# Nanobody variants against a *Trypanosoma* ubiquitin-like domain-containing protein

The target is a ubiquitin-like domain-containing protein from *Trypanosoma*.

Target sequence: MTEGAAAQKITLRLTAKAGITETLPNMNCDPGETLGQVQARIKKKLKRPVLYLFVMRGSEGFIPTPDQTLESLLHAYAESDGQRELSIAVSTGIFHG

Starting nanobody (VHH) sequence: QVQLQESGGGLVQAGGSLRLSCAASGRTDYIFERGWYRQAPGKERELVATIDAEGVKRYADSVRGRFTIARDNAKNTVYLQMNSLNPEDTAVYYCNADRYNPPRLSIRAYWGQGTQVTVSS

Co-folded model of the target and the binder:
Amino acid sequence: MTEGAAAQKITLRLTAKAGITETLPNMNCDPGETLGQVQARIKKKLKRPVLYLFVMRGSEGFIPTPDQTLESLLHAYAESDGQRELSIAVSTGIFHG
Amino acid sequence: QVQLQESGGGLVQAGGSLRLSCAASGRTDYIFERGWYRQAPGKERELVATIDAEGVKRYADSVRGRFTIARDNAKNTVYLQMNSLNPEDTAVYYCNADRYNPPRLSIRAYWGQGTQVTVSS
Repeated sequence: MTEGAAAQKITLRLTAKAGITETLPNMNCDPGETLGQVQARIKKKLKRPVLYLFVMRGSEGFIPTPDQTLESLLHAYAESDGQRELSIAVSTGIFHG
Repeated sequence: QVQLQESGGGLVQAGGSLRLSCAASGRTDYIFERGWYRQAPGKERELVATIDAEGVKRYADSVRGRFTIARDNAKNTVYLQMNSLNPEDTAVYYCNADRYNPPRLSIRAYWGQGTQVTVSS
């Protein structure tokens, strides 16, 4: 028999980038939540219709597909084992042509 | 590849002013934010000021009202005007550019080599 169905929550450490002047507190989220669902929650809180989320690893950040769960992103981007934290950059102005 | 070159650092007495410059060259398309950070000995690098592509500026609380970030798009250069300097402002100042890479749907931070600012009492 296996114990425990629920995984520990994942902490999102949010960093404000271009276009974001608000303070961005950490979010503690269920591991099954998708990036798209997180994005929608942040858009609603900030009342911003356009936001880009980058999952950061060092100096580089990527936009995953919105259907990826936070648990799958943790496995792909976690910097160290044992920490359940993702670094997320939040921006409105990534396009400048 | 983005290359960033700082200039304008030096030694200044408390209460004085300096203006730092950061010229960008190379792949300067899709730069969506420029900024200044500083690192004092034994401390972590900290944000000083940023300016985004729309001109929105951000400042650390410790420098608000004393420092001003500005941008000259024709020269691909950002400036940091530092007034009312005190010894706690002594640090290596690094300029930064965040660039978006559309083919990879990614961003990357680029850094200059740093310029020393020393404020004596």

All structures and outcomes here are computed by structure prediction, not measured in an assay.

## The CDR residues facing target Ala16 to Gly19

Variant 1 carries Arg58Tyr in the binder's CDR2, where the arginine lies against target Ala16 and hydrogen-bonds to its backbone. This binder is predicted to be a far weaker hit than the running best, the starting design. No reliable binding mode emerges, so the cause is uncertain; a rigid ring may fit poorly where a flexible side chain sat.

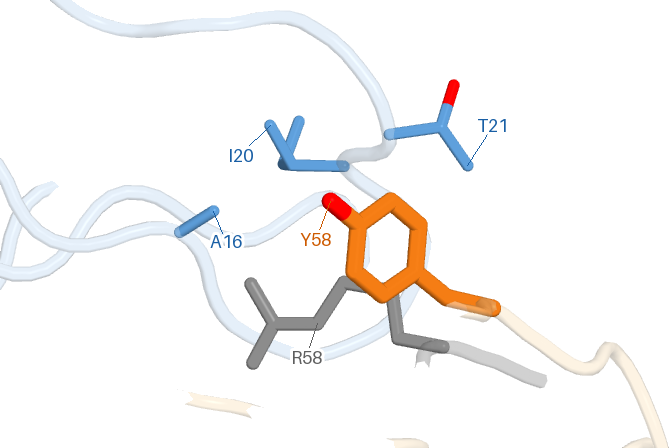
Arg58Tyr beside target Ala16, Ile20 and Thr21, with the old side chain gray, the new one orange and target residues blue. In every panel, a dashed line is a polar contact in that particular model; the text follows the consensus of the predictions, so the two can differ.

Variant 2 combines Glu33Ile in CDR1 with Asp98Tyr in CDR3. Glu33 touches target Lys17 and Ala18 and hydrogen-bonds to the Ala18 backbone, while Asp98 forms a salt bridge with Lys17. For predicted binding, the pair is very harmful. The binder cannot be placed with confidence; removing both acids beside the lysine is a plausible cause, though neither replacement is tested alone.

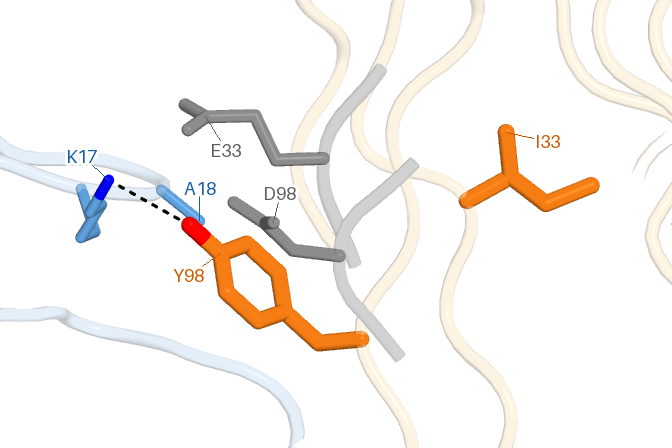
Asp98Tyr and Glu33Ile with target Lys17 and Ala18.

Variant 3 pairs Asp52Gln in CDR2 with Arg108Tyr in CDR3. Asp52 rests on target Ala18 and hydrogen-bonds to the Gly19 backbone, and Arg108 forms a salt bridge with target Glu60. The predicted interface is far worse than that of the running best. Its geometry is uncertain, but two polar anchors may be disrupted at once.

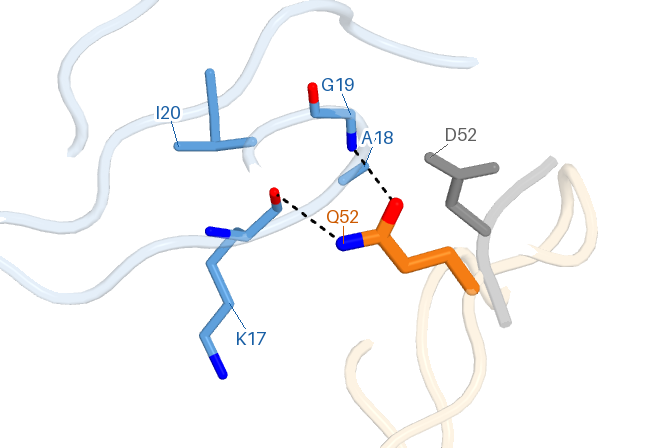
Asp52Gln with target Lys17, Ala18, Gly19 and Ile20.

## The target's Phe54 to Ile63 strands and C-terminal loop

Variant 4 introduces Ile107Pro in CDR3. The isoleucine contacts target Phe54, Met56 and Gly61 and shares a backbone hydrogen bond with Gly61. On this prediction, the replacement would make binding much weaker. No dependable complex results; proline lacks an amide hydrogen and restricts the backbone, which probably disrupts the pairing with Gly61.

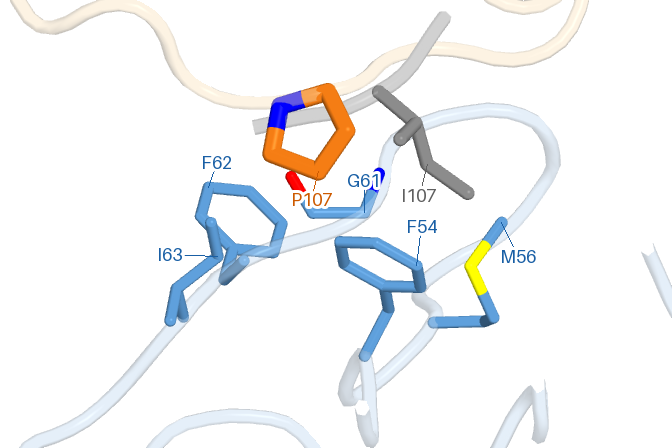
Ile107Pro with target Phe54, Met56 and Gly61.

Variant 5 makes two CDR3 replacements, Tyr100Leu and Arg104Val. Tyr100 lies against target Ile94 and Phe95, and Arg104 against target Phe62. Relative to the running best, the pair is expected to be strongly detrimental to binding. The model settles on no clear arrangement, perhaps because the shorter side chains cover these hydrophobic residues poorly. The starting design remains the running best.

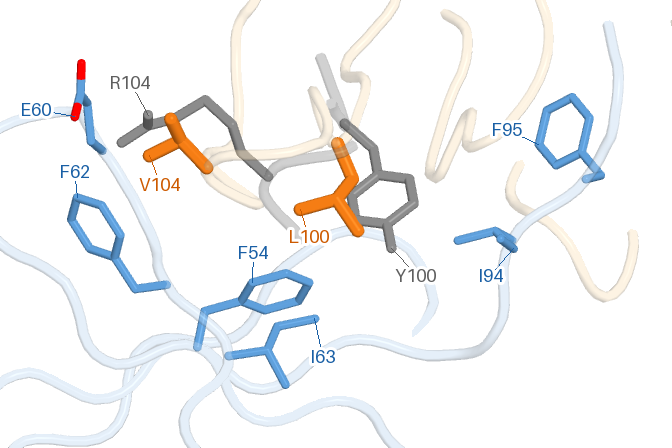
Tyr100Leu and Arg104Val with target Phe62, Ile94 and Phe95.

Variant 6 carries Ile107Phe, at the position touching target Phe54, Met56 and Gly61. This binder is predicted to be a stronger hit and becomes the running best. Phe107 keeps those contacts and the backbone hydrogen bond, and also reaches target Ala89. The larger ring probably fills this hydrophobic patch more completely.

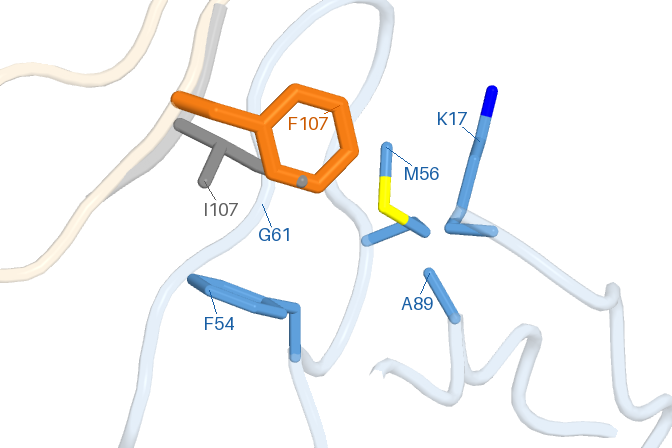
Ile107Phe with target Phe54, Met56, Gly61 and Ala89.

Variant 7 combines Ala53Tyr in CDR2 with Ala109Ser in CDR3. In the running best, Ala53 has no consistent target contact, and Ala109 shares a backbone hydrogen bond with target Ser59. For modelled binding, the pair is beneficial, and both replacements are carried forward. Tyr53 meets target Phe95, while Ser109 preserves the backbone bond. The added aromatic contact may explain the gain, but the serine could also contribute.

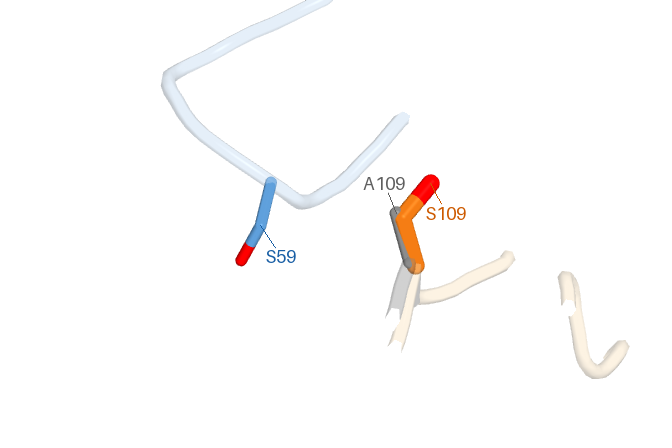
Ala109Ser with target Ser59.

Variant 8 carries Tyr53Val and Phe107Ile, replacing the ring on target Phe95 and the ring on target Phe54, Met56, Gly61 and Ala89. The computed interface is worse than that of the running best. Val53 touches target His96 instead, and Ile107 falls short of Ala89. Elsewhere, binder Glu33 gains contact with target Ala18, but Asp52 loses its bond to target Gly19 and Tyr100 its contact with target Phe54. The result agrees with the preference for phenylalanine in variant 6.

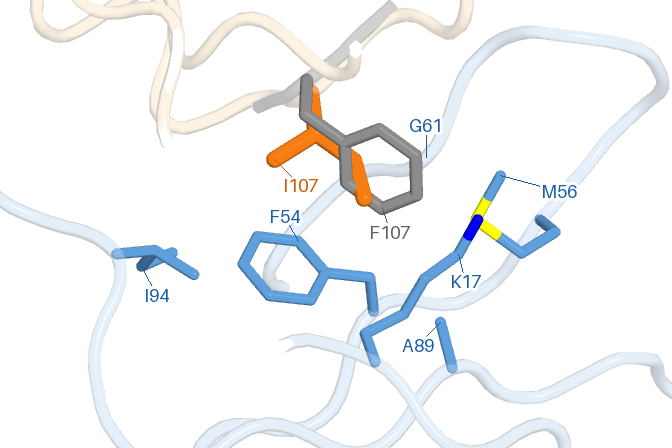
Phe107Ile with target Phe54, Met56, Gly61 and Ala89.

## Loop contacts around the hydrophobic patch

Variant 9 combines Asp52Trp, Asp98Glu and Arg108Ser. Asp52 touches target Ala18 and bonds to the Gly19 backbone; Asp98 and Arg108 form salt bridges with target Lys17 and Glu60, respectively. On this prediction, the replacements would make binding far weaker. Glu98 keeps its salt bridge, but Trp52 covers Ala18 and Gly19 without the hydrogen bond, and Ser108 only hydrogen-bonds to Glu60. Binder Tyr100 also leaves target Phe54. The lost polar interactions are a likely cause.

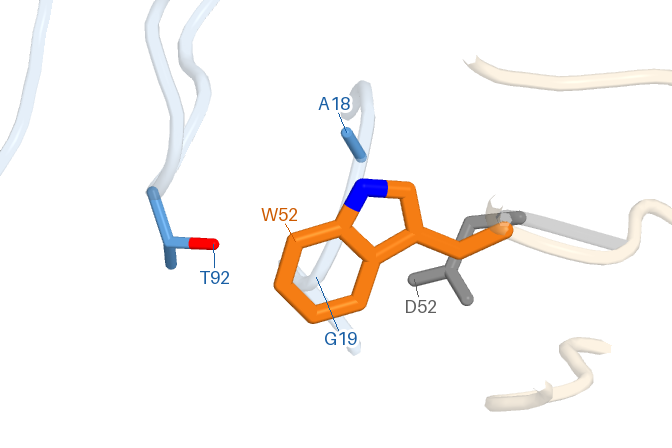
Asp52Trp with target Ala18, Gly19 and Thr92.

Variant 10 pairs Phe32Asp in CDR1 with Ser106Tyr in CDR3, where the old residues touch target Ala18 and Phe62, respectively. The pair is expected to be detrimental to binding relative to the running best. Asp32 contacts target His96, Tyr106 stays on Phe62, and binder Arg58 gains target Thr21. A charge may be unwelcome in the largely nonpolar surroundings of position 32, although the tyrosine's effect cannot be separated.

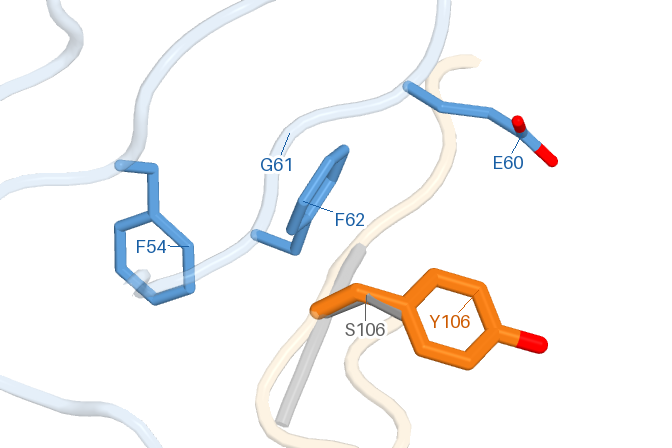
Ser106Tyr with target Phe54, Glu60, Gly61 and Phe62.

Variant 11 carries Tyr30Leu in CDR1 and Leu105Arg in CDR3. Tyr30 rests on target His96, and Leu105 shares a backbone hydrogen bond with target Ile63. This binder is predicted to be a comparable hit to the running best, which stays unchanged. Leu30 only grazes His96, suggesting that this packing matters little. Arg105 retains the bond to Ile63, which involves no side-chain atoms.

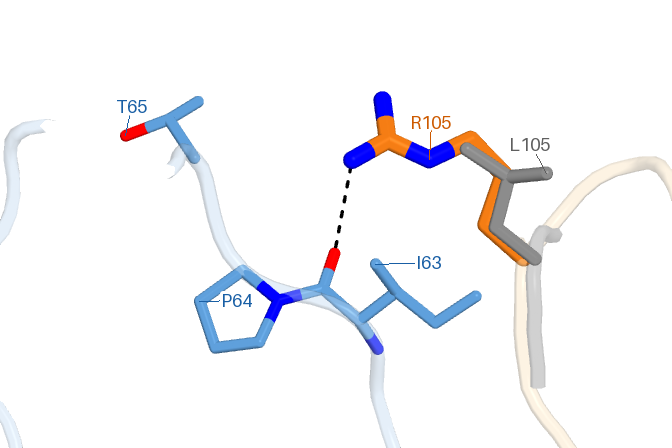
Leu105Arg with target Ile63, Pro64 and Thr65.

Variant 12 combines Tyr53Val with Leu105Gly, at the residues that touch target Phe95 and pair with target Ile63. For predicted binding, the combination is harmful. Val53 makes no lasting contact, and Gly105 loses the backbone bond, merely brushing Ile63 and nearby residues; binder Phe107 gains target Lys17. Glycine may loosen CDR3, and losing the ring at position 53 may add to the cost.

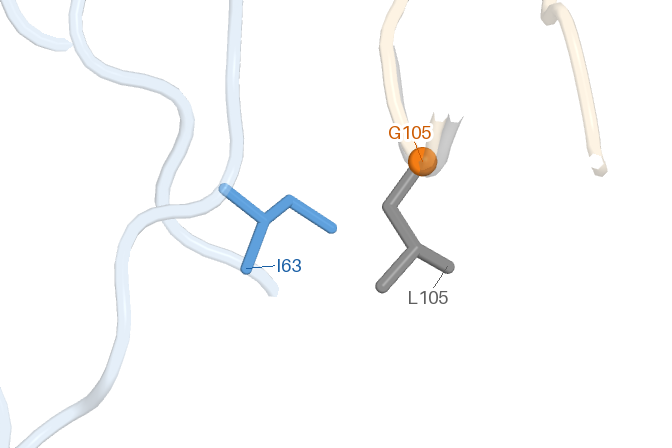
Leu105Gly with target Ile63.

Variant 13 introduces Ile31Trp in CDR1 together with Leu105Trp. Ile31 has no consistent target contact, whereas Leu105 bonds to the backbone of target Ile63. The modelled interface is far worse than that of the running best. Trp31 also finds no stable partner, and Trp105 trades the backbone bond for contact with target Phe95. Binder Tyr53 gains a hydrogen bond to the backbone of target Ile94. The indole at 105 may pull CDR3 out of alignment, though an indirect effect of Trp31 is possible.

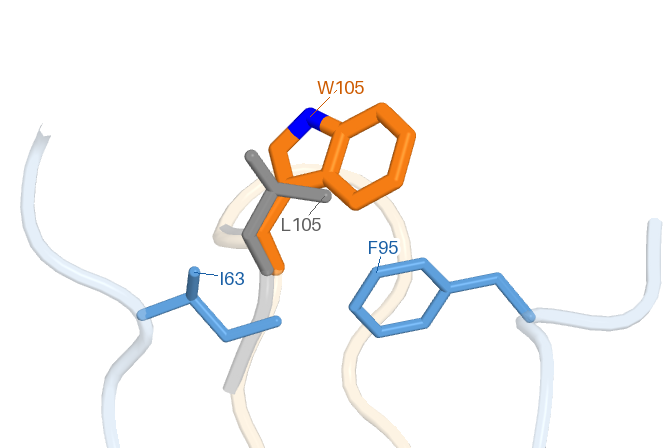
Leu105Trp with target Ile63 and Phe95.

## CDR1 between target Lys17 and Ile94

Variant 14 pairs Phe32Leu with Arg108Lys. Phe32 touches target Ala18, and Arg108 forms the salt bridge with target Glu60. On this prediction, the pair would make binding weaker. Leu32 contacts target Ile94, while Lys108 only skims target Ser59 and Glu60. Positive charge alone apparently does not secure the salt bridge, whose loss may account for the decline.

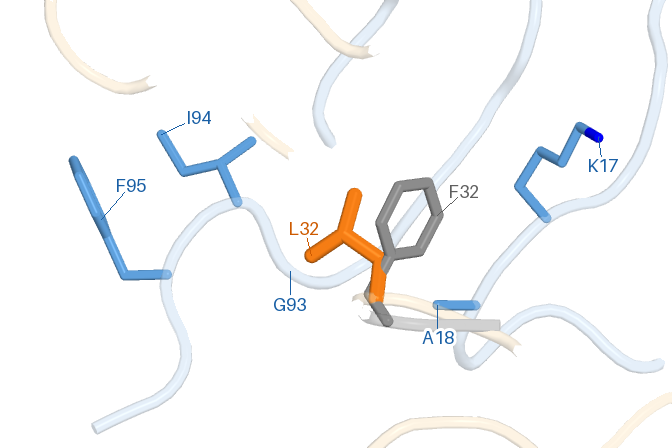
Phe32Leu with target Lys17, Ala18 and Ile94.

Variant 15 combines Phe32Met with Val56Thr in CDR2. Phe32 lies on target Ala18, and Val56 makes marginal contact with target Thr21. The pair is expected to be beneficial for binding and joins the running best. Met32 reaches target Phe54 and Ile94, Thr56 remains marginal, and binder Arg58 gains contact with Thr21. Better packing at either site could be responsible.

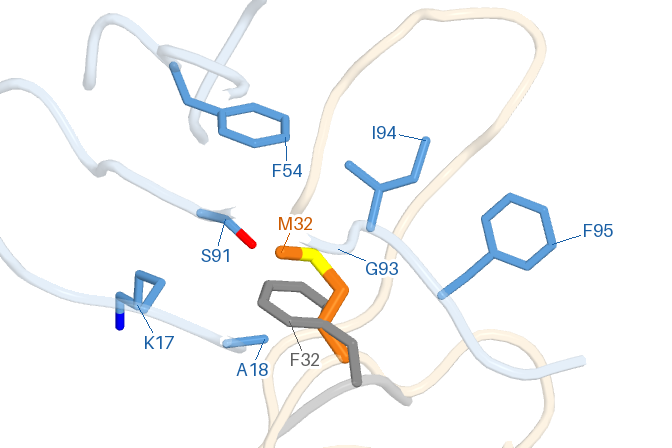
Phe32Met with target Ala18, Phe54 and Ile94.

Variant 16 carries Met32Phe, Glu33Leu and Arg34Met, all in CDR1. Met32 touches target Phe54 and Ile94, Glu33 contacts target Lys17 and bonds to the Ala18 backbone, and Arg34 has no consistent partner on the target. This binder is predicted to be a stronger hit and becomes the running best. Phe32 rests on Ile94, Leu33 touches Lys17 without the hydrogen bond, and Met34 makes no regular contact. Binder Phe107 gains Lys17, while Tyr53 loses a contact with Ala18 and Arg58 its bond to target Ala16. Nonpolar packing along the lysine's side chain may help, but the contacts do not clearly explain the gain.

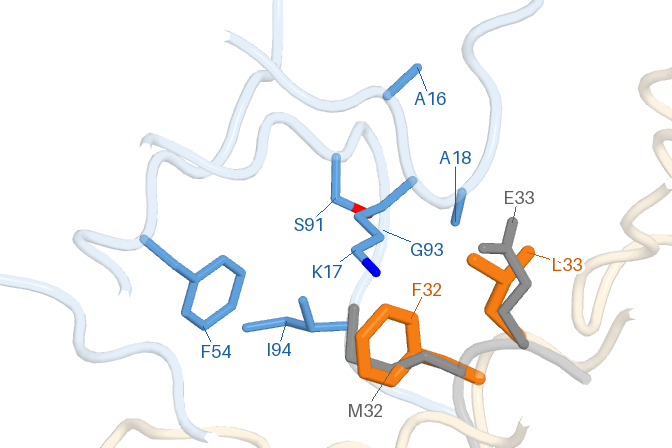
Met32Phe and Glu33Leu with target Lys17, Ala18, Phe54 and Ile94.

## The whole interface

Variant 16 is the overall best and is predicted to bind far better than the starting design. It carries Glu33Leu, Arg34Met, Ala53Tyr, Val56Thr, Ile107Phe and Ala109Ser.

Final sequence: QVQLQESGGGLVQAGGSLRLSCAASGRTDYIFLMGWYRQAPGKERELVATIDYEGTKRYADSVRGRFTIARDNAKNTVYLQMNSLNPEDTAVYYCNADRYNPPRLSFRSYWGQGTQVTVSS

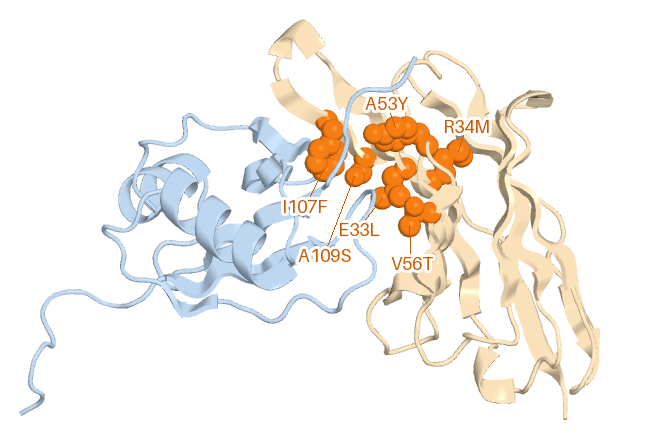
The final complex, with the target pale blue, the binder pale orange and side chains that differ from the start as orange spheres.

The predictions favor a CDR3 whose backbone at positions 105, 107 and 109 pairs with target Ile63, Gly61 and Ser59. Phenylalanine at 107, covering target Phe54, Met56 and Ala89, is the only gain isolated by a single replacement. Evidence from combined replacements supports further hydrophobic or aromatic side chains: Tyr100 against target Phe54, Ile94 and Phe95, Phe or Met at 32 against target Ile94, Leu33 against target Lys17, and Tyr53 on the target's C-terminal loop, at His96 in the final model.

They also favor keeping three polar anchors: Asp52 to the backbone of target Gly19, Asp98 to target Lys17, and Arg108 to target Glu60. They disfavor proline at 107 and tyrosine at 58. With less certainty, because other replacements accompany them, they disfavor glycine or tryptophan at 105, aspartate at 32, valine at 53, larger residues at 52 and the loss of arginine at 108.